# Side chains at work: a minibinder for an F420-dependent oxidoreductase

The target is a TIGR03668 family PPOX class F420-dependent oxidoreductase from a Nitrospinota bacterium, possibly a single domain of it.

Target sequence: MTAPLLPDDAWRFVTRARVARLATASRDAAPHVVPVVFAVVDGKIYVPVDGKQKKDIERLKRLDNIRENAQVSFLVDHYEDDWAKLGFVLIFGSATIIHAEADAAAYEKAAELLREKYAQYRGPITLHAWMIEITLHRAASWGAMGEEEPQK

Starting minibinder, 88 residues: DEDLFREFLRALFRVPNRADFIEVLKEAVEKHGPAFARALGERLFSILRRGLDSDDENARRILRRAREAFDELPPEFRAPFEAFLRSR

Computed backbone of the complex, before any changes:
């Protein structure tokens, strides 16, 4: 019998979020942290590599870091001025690099959810054939997960 | 065996340096034989060739690794790479 990695409310907090922070590091532990969009499929997190030409160096830095050190952290948080509603989920995992042709089943599931979640991928922006796949090893959550239904 | 090809392709996409790249290729030959290794090479270079056609810098970086390691490639991978180079 295995305990779930995160309670259901923390999972919903993660899947409802539209932006996360992805932390990677070089072999020498030089940190790199950037905002990312993402999809959750079958308990794994998929981070697209932007198909636009902007910041090619930043895209390559994440991939180089993952090649040198597969360990990643993935943070989702909510801030607002009512501090009773603050919360975050911090996920520790390992990342790998997948390609649409080599991992068609996983890639297409993630791509479908990304197009559903982000309007930009339904129109002018083409998802790149490369994607980051994160396998989760442990997680911590703190604060309010936003499970209370809407107050009127 | 599609799962096995996927496993090796993922490994080749993630290796940080030339030495690790070569070790993955050697493992493919040692554990799964020359026919598997040749097919793996054909799949790898097919994917990377399409990357060259689409301005894929990540594909270009992986190809550079193979080119720099050409003299160290197991023979089973050298032939698909040479065929790839001729088709450019």
């Amino acid at each position: 019998m295995t305990a779930p990695l995160l309670p259901d409310d923390a999972w919903r907090f993660v899947t409802r979020a539209r932006v996360a922070r992805l932390a990677t590091a070089s072999r020498d532990a030089a940190p790199h942290v950037v905002p990312v969009v993402f999809a959750v499929v079958d308990g794994k997190i998929y981070v697209p590599v932007d198909g636009k030409q902007k910041k090619d160096i930043e895209r390559l830095k994440r991939l180089d870091n993952i090649r040198e050190n597969a360990q990643v952290s993935f943070l989702v948080d909510h801030y607002e001025d009512d501090w009773a509603k603050l919360g975050f989920v911090l996920i520790f995992g390992s990342a790998t690099i997948i390609h649409a042709e080599a991992d068609a089943a996983a890639y297409e599931k993630a791509a479908e959810l990304l197009r559903e979640k982000y309007a930009q991928y339904r129109g002018p922006i083409t998802l790149h054939a490369w994607m980051i796949e994160i396998t989760l090893h442990r997680a911590a959550s703190w604060g309010a997960m936003g499970e209370e239904e809407p107050q009127k | 065996d599609e799962d096995l090809f996927r496993e090796f392709l993922r490994a080749l996409f993630r290796v940080p340096n030339r030495a690790d790249f070569i070790e993955v290729l050697k493992e493919a030959v040692e554990k799964h034989g020359p026919a598997f290794a040749r097919a793996l090479g054909e799949r790898l270079f097919s994917i990377l060739r399409r990357g060259l056609d689409s301005d894929d810098e990540n594909a270009r970086r992986i190809l550079r690794r193979a080119r720099e390691a050409f003299d160290e490639l197991p023979p089973e991978f050298r032939a698909p790479f040479e065929a790839f180079l001729r088709s450019r």

The target's site spans a helical stretch from Leu60 to Glu68, strands carrying Thr96 to His99, Trp130 and Glu133, and loops carrying Glu101 to Asp103 and His128.

All structures and outcomes here are computed, so real binding may differ. Each variant is compared with the parent sequence, the best design so far, and replaces it only if predicted to be better.

## 1. Binder position 65

Q: Is p.Arg65Tyr better, worse or a tie?

A: Far worse, as predicted. Arg65, in binder helix 4, sits near the target's like-charged Arg67. Tyrosine removes that charge, yet the model finds no reliable binding pose. The contacts do not explain why.

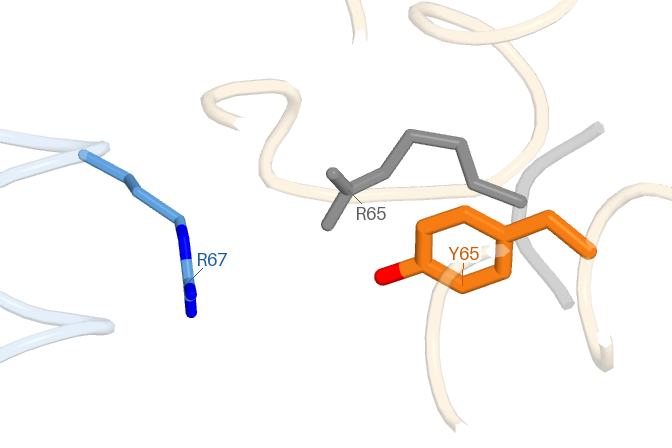
The p.Arg65Tyr substitution near target Arg67, with the old side chain gray, the new one orange and target residues blue. Dashes in these pictures mark polar contacts in a single prediction; the description keeps to bonds found in a majority of the models.

## 2. Binder position 13

Q: If the binder carried p.Phe13Leu, would binding get stronger?

A: No, it is predicted to weaken sharply. Phe13, in helix 1, rests against target His99, Ala102 and Trp130, while its backbone hydrogen-bonds to Arg67. With leucine the pose becomes uncertain, perhaps because this surface needs a broad ring.

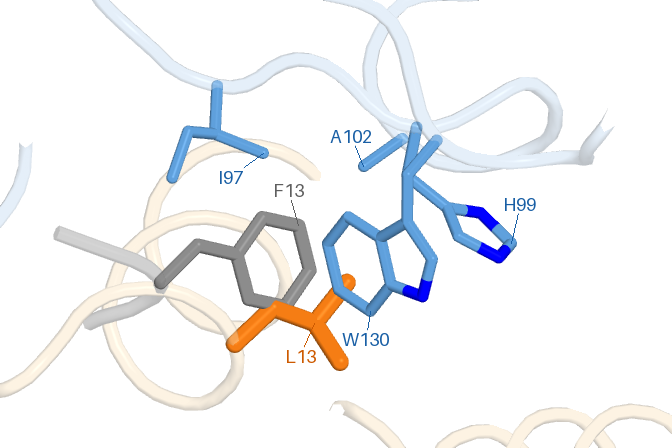
The p.Phe13Leu substitution with target His99, Ala102 and Trp130.

## 3. Binder position 6

Q: Suppose p.Arg6His were introduced. What would happen?

A: Predicted binding drops steeply. Arg6, in helix 1, forms a salt bridge with target Asp103. Histidine, shorter and mostly neutral, probably cannot replace it, and no dependable pose emerges.

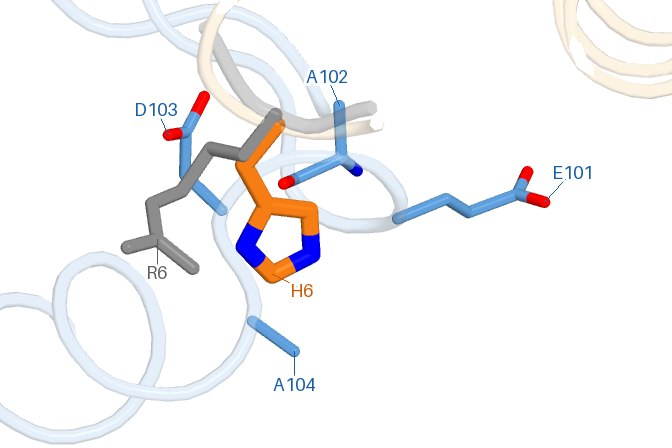
The p.Arg6His substitution beside target Glu101 to Ala104.

## 4. Binder positions 10 and 58

Q: How would you tag p.Arg10Phe/p.Asn58Glu: better, worse or tie?

A: Much worse in the model, with no settled pose. The parent's Arg10, in helix 1, pairs with target Asp103 and Glu133. Its Asn58, in helix 4, touches target Leu63 and Trp130 and hydrogen-bonds to Arg67. Either losing the positive charge or adding a negative one could be responsible.

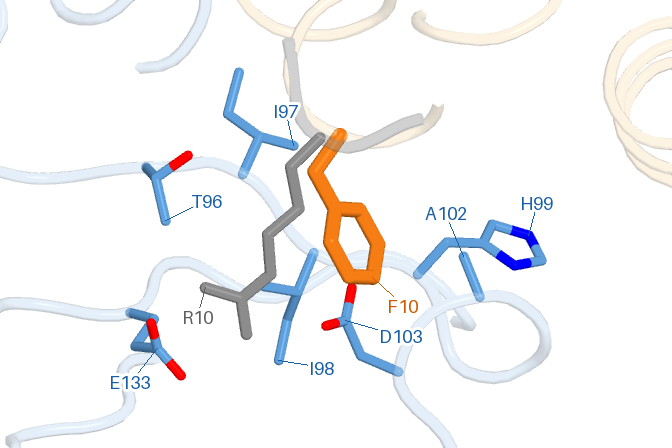
The p.Arg10Phe substitution, overlaid on the earlier pose, near target Asp103 and Glu133.

## 5. Binder position 14

Q: Would p.Arg14Met strengthen binding?

A: Yes, it is predicted to. Arg14, in helix 1, touches only target Thr96, whereas methionine also reaches Ile66 and Ile97. An uncharged chain plausibly suits these hydrophobic neighbours. Binder Arg10 and Arg65 also lose their close approaches to target Lys44 and Arg67, respectively. This variant becomes the parent sequence.

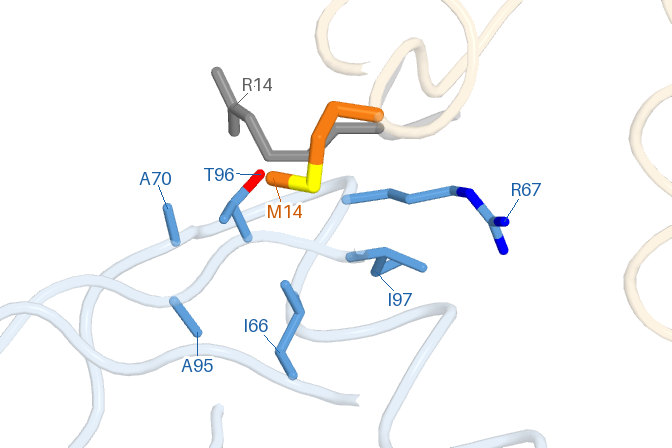
The p.Arg14Met substitution with target Ile66, Thr96 and Ile97.

## 6. Binder position 61

Q: Suppose we introduce p.Arg61Pro. What follows?

A: Binding is expected to weaken. Arg61, in helix 4, lies against target Leu60 and pairs with Asp64, though close to Arg67. Proline merely grazes Arg67, and binder Asn58 loses its hydrogen bond to that residue. These losses may matter in this parent.

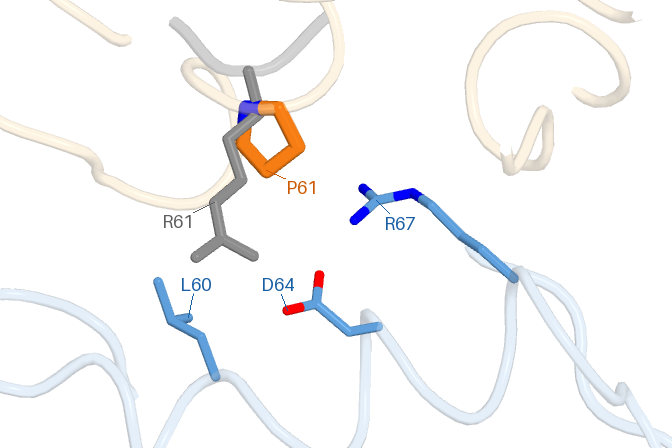
The p.Arg61Pro substitution with target Leu60, Asp64 and Arg67.

## 7. Binder positions 61 and 73

Q: Better, worse or tie for p.Arg61Pro/p.Leu73Phe?

A: Far worse by prediction, without a trustworthy pose. Binder Leu73, in a loop, has no lasting target contact. Since proline alone costs less, the bulkier phenylalanine may disturb the binder's own fold.

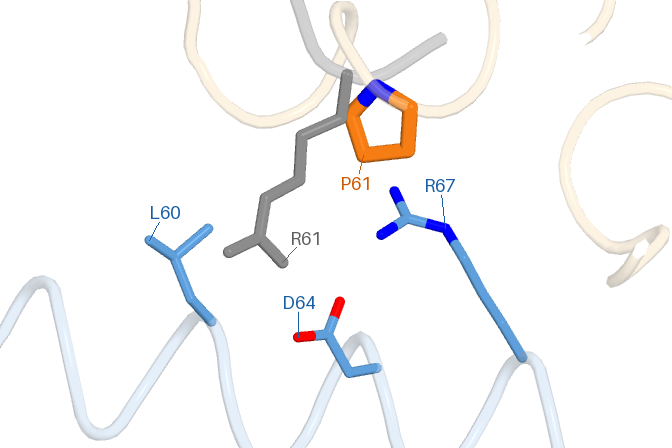
The p.Arg61Pro substitution near target Leu60, Asp64 and Arg67.

## 8. Binder position 50

Q: If the binder carried p.Arg50Gln, would it hold tighter?

A: No, the predicted hold is far weaker. Arg50, in helix 3, makes a salt bridge with target Glu101. Neutral glutamine leaves the pose in doubt, suggesting that the charge matters.

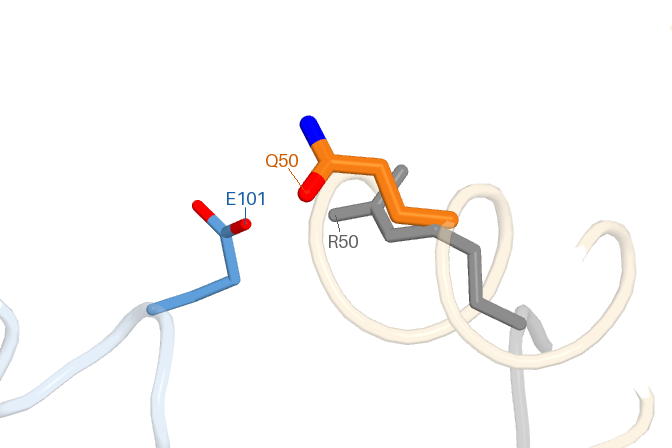
The p.Arg50Gln substitution beside target Glu101.

## 9. Binder positions 61 and 63

Q: What would p.Arg61Pro/p.Leu63Ile do to binding?

A: It would weaken greatly, the model says. Proline again gives up target Leu60 and Asp64, and binder Arg6 loses its salt bridge to Asp103. Binder position 63 makes no consistent target contact either way, but beta-branched isoleucine may further strain helix 4.

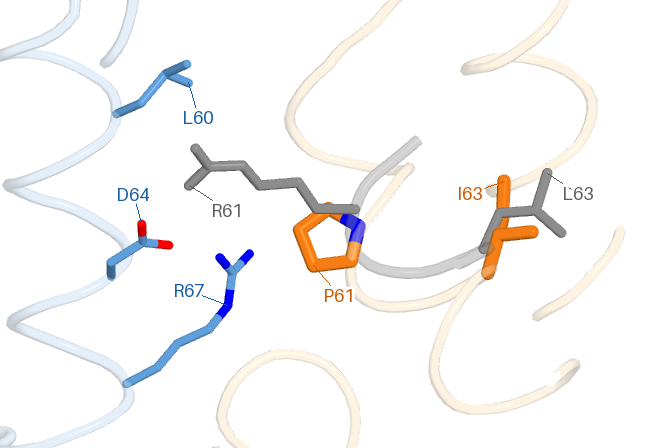
The p.Arg61Pro/p.Leu63Ile substitutions with target Leu60, Asp64 and Arg67.

## 10. Binder positions 6 and 10

Q: Which tag fits p.Arg6His/p.Arg10Leu: better, worse or tie?

A: Much worse, as computed, with no reliable pose. Helix 1 loses the arginines that pair with target Asp103 and Glu133. Histidine at 6 already fares badly alone, so leucine's share is unknown.

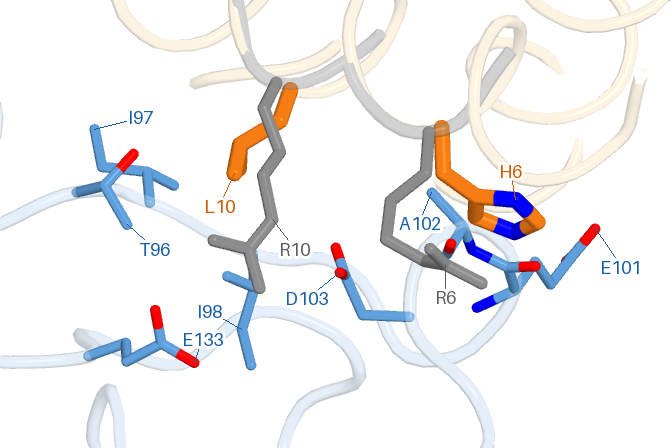
The p.Arg6His/p.Arg10Leu substitutions, overlaid on the earlier pose, near target Asp103 and Glu133.

## 11. Binder positions 56 and 62

Q: Would binding get stronger with p.Asp56Phe/p.Ile62Glu?

A: No, it is expected to weaken drastically. In the parent, loop residue Asp56 hydrogen-bonds to target Trp130, and Ile62 of helix 4 leans on the same tryptophan. The variant cannot be placed confidently. Removing the hydrogen-bond acceptor, putting charge against the ring, or both could explain this.

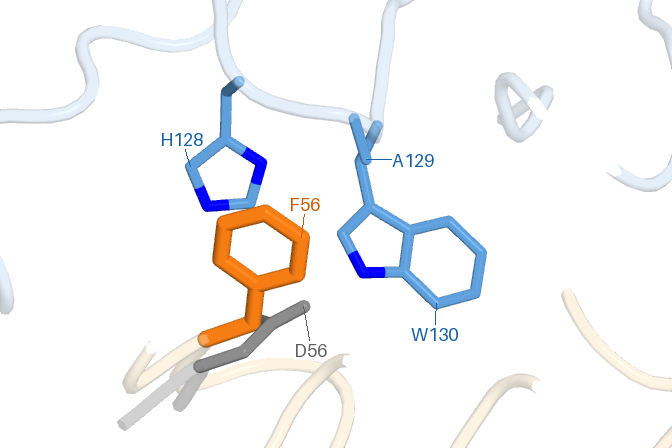
The p.Asp56Phe substitution near target His128 and Trp130.

## 12. Binder positions 9 and 13

Q: Suppose the binder gained p.Leu9Met/p.Phe13Tyr. What then?

A: Predicted binding falls a long way. In helix 1, methionine only brushes target Ala102, where leucine sat firmly. Tyrosine keeps target His99 and Trp130 but loses Ala102, and binder Arg6 loses its salt bridge. The fit to this loop seems to suffer, though neither substitution is isolated.

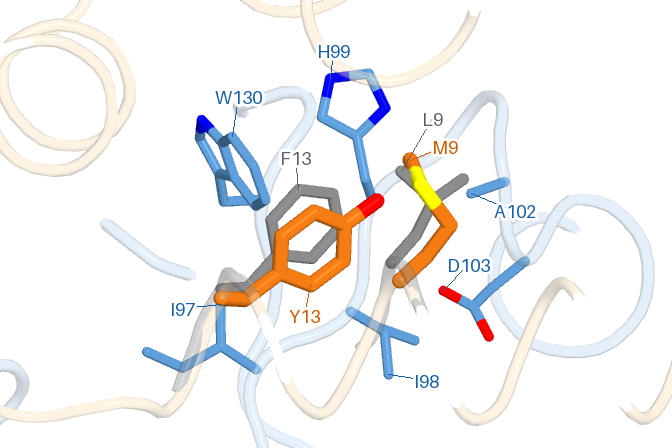
The p.Leu9Met/p.Phe13Tyr substitutions with target His99, Ala102 and Trp130.

## 13. Binder positions 14 and 58

Q: Is p.Met14Asn/p.Asn58Tyr better, worse or a tie?

A: Better, by prediction. Asn14 gives up target Ile66 but keeps Thr96 and Ile97 and hydrogen-bonds to Ile97's backbone. Tyr58 retains the contacts with target Leu63 and Trp130 and the hydrogen bond to Arg67, while its larger ring also meets Arg67 and Ile97.

These gains apparently outweigh the loss of binder Arg6's salt bridge and of Phe13's contacts with target Ala102 and Arg67. Neither substitution can take sole credit, and both enter the parent sequence.

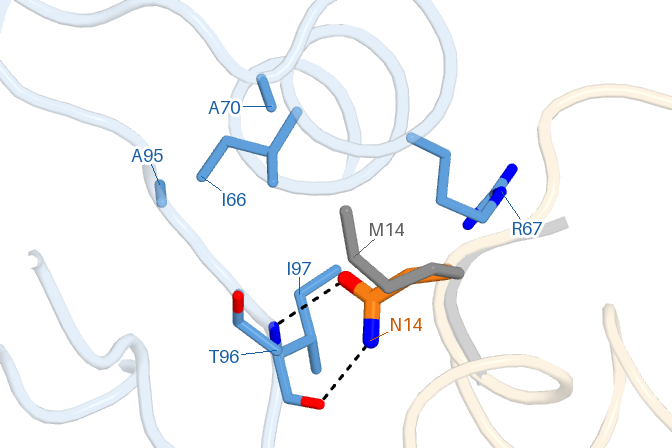
The p.Met14Asn substitution with target Ile66, Thr96 and Ile97.

## 14. Binder positions 14 and 61

Q: If the binder carried p.Asn14Arg/p.Arg61Tyr, would binding improve?

A: No, it worsens sharply in the model, and the pose is unresolved. The variant replaces the partners of target Ile97's backbone and Asp64. The starting design holds a pose with Arg14, so that residue alone may not explain the result.

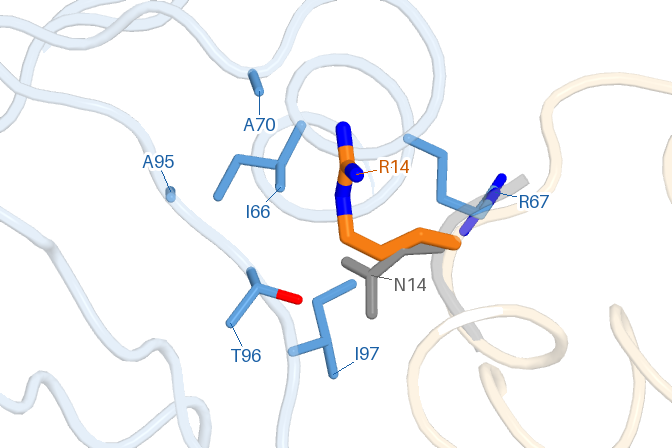
The p.Asn14Arg substitution near target Thr96 and Ile97.

## 15. Binder position 61

Q: Suppose p.Arg61Pro enters the current parent. What happens?

A: Little change is predicted. Target Leu60 and Asp64 lose their partner, but binder Tyr58 trades target Ile97 for Val49 and a hydrogen bond to Arg59, and binder Phe13 regains its backbone bond to Arg67. This may offset a loss the earlier parent could not absorb. Arg61 stays.

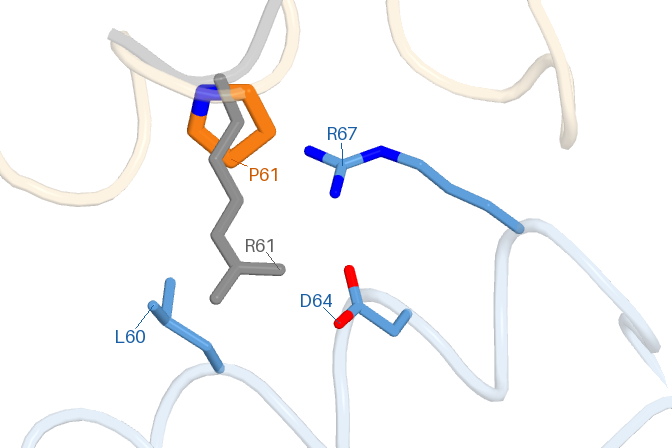
The p.Arg61Pro substitution beside target Leu60, Asp64 and Arg67.

## 16. Binder positions 14 and 59

Q: Better, worse or tie for p.Asn14Ser/p.Ala59Glu?

A: Far worse in prediction, with no convincing pose. Serine may be too short to reach target Ile97. Alternatively, glutamate may crowd target Trp130, which the small Ala59 of helix 4 just skims.

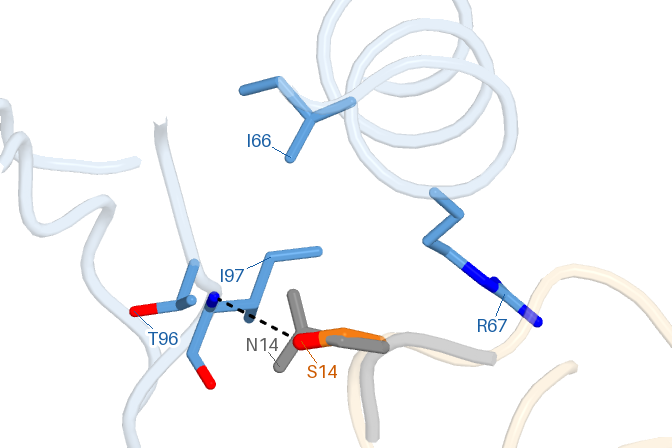
The p.Asn14Ser substitution near target Thr96 and Ile97.

## 17. Binder positions 9 and 14

Q: Would p.Leu9Ala/p.Asn14Tyr tighten binding?

A: No, a large predicted loss follows, and the pose is uncertain. Alanine may fall short of target Ala102, while tyrosine may be too bulky beside Thr96 and Ile97. Their effects cannot be separated.

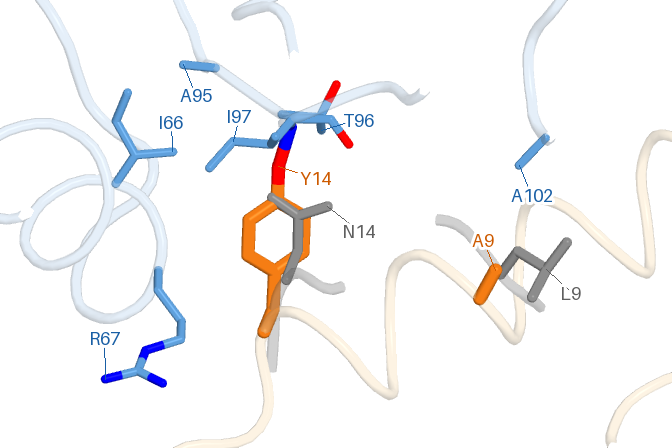
The p.Leu9Ala/p.Asn14Tyr substitutions near target Thr96, Ile97 and Ala102.

## 18. Binder positions 13 and 61

Q: Suppose p.Phe13Asp/p.Arg61Gln were introduced. How would binding respond?

A: It is expected to weaken severely. Asp13 hydrogen-bonds to target Trp130 but leaves His99. Gln61 hydrogen-bonds to target Asp64 and Arg67 but leaves Leu60. Binder Ile62 also parts from Trp130. The new polar contacts seemingly cannot repay the lost packing and salt bridge.

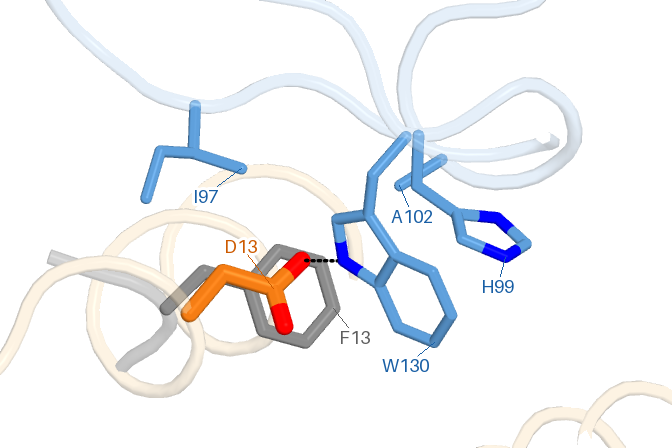
The p.Phe13Asp substitution with target His99 and Trp130.

## 19. Binder position 57

Q: How would you tag p.Glu57Leu: better, worse or tie?

A: A predicted tie. Both side chains reach from helix 4 to target Leu60, so the charge appears dispensable. Binder Arg6 regains its salt bridge to target Asp103 without evident benefit. Glu57 stays.

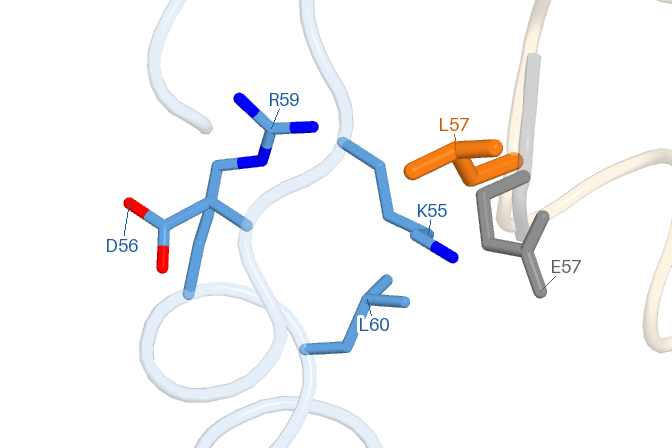
The p.Glu57Leu substitution beside target Leu60.

## What this target wants

The best design is variant 13, carrying p.Arg14Asn/p.Asn58Tyr relative to the start. It is predicted to bind far better, with a confidently modelled interface.

Final sequence: DEDLFREFLRALFNVPNRADFIEVLKEAVEKHGPAFARALGERLFSILRRGLDSDDEYARRILRRAREAFDELPPEFRAPFEAFLRSR

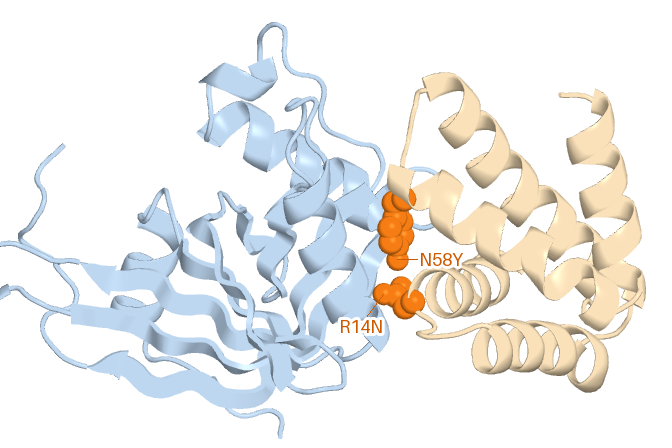
The final complex, with the target pale blue, the binder pale orange and side chains that differ from the start as orange spheres.

The predictions favor arginines at binder positions 6, 10 and 50, facing the target's acidic Asp103, Glu133 and Glu101. They favor hydrophobic contact from binder Leu9 to target Ala102, Phe13 to His99 and Trp130, and Ile62 to Trp130, with binder Asp56 accepting that tryptophan's hydrogen bond, though only Phe13 is tested alone among these. Around target Ile97, they prefer binder Asn14 for the backbone hydrogen bond together with the broad ring of Tyr58.

Binder position 57 tolerates leucine, while position 61 tolerates proline only in the Asn14/Tyr58 background. The predictions argue against neutralizing the arginines that face the acidic patch, giving up Phe13's ring, adding charge against target Trp130, or assuming that an apparently repulsive residue such as binder Arg65 is safe to replace.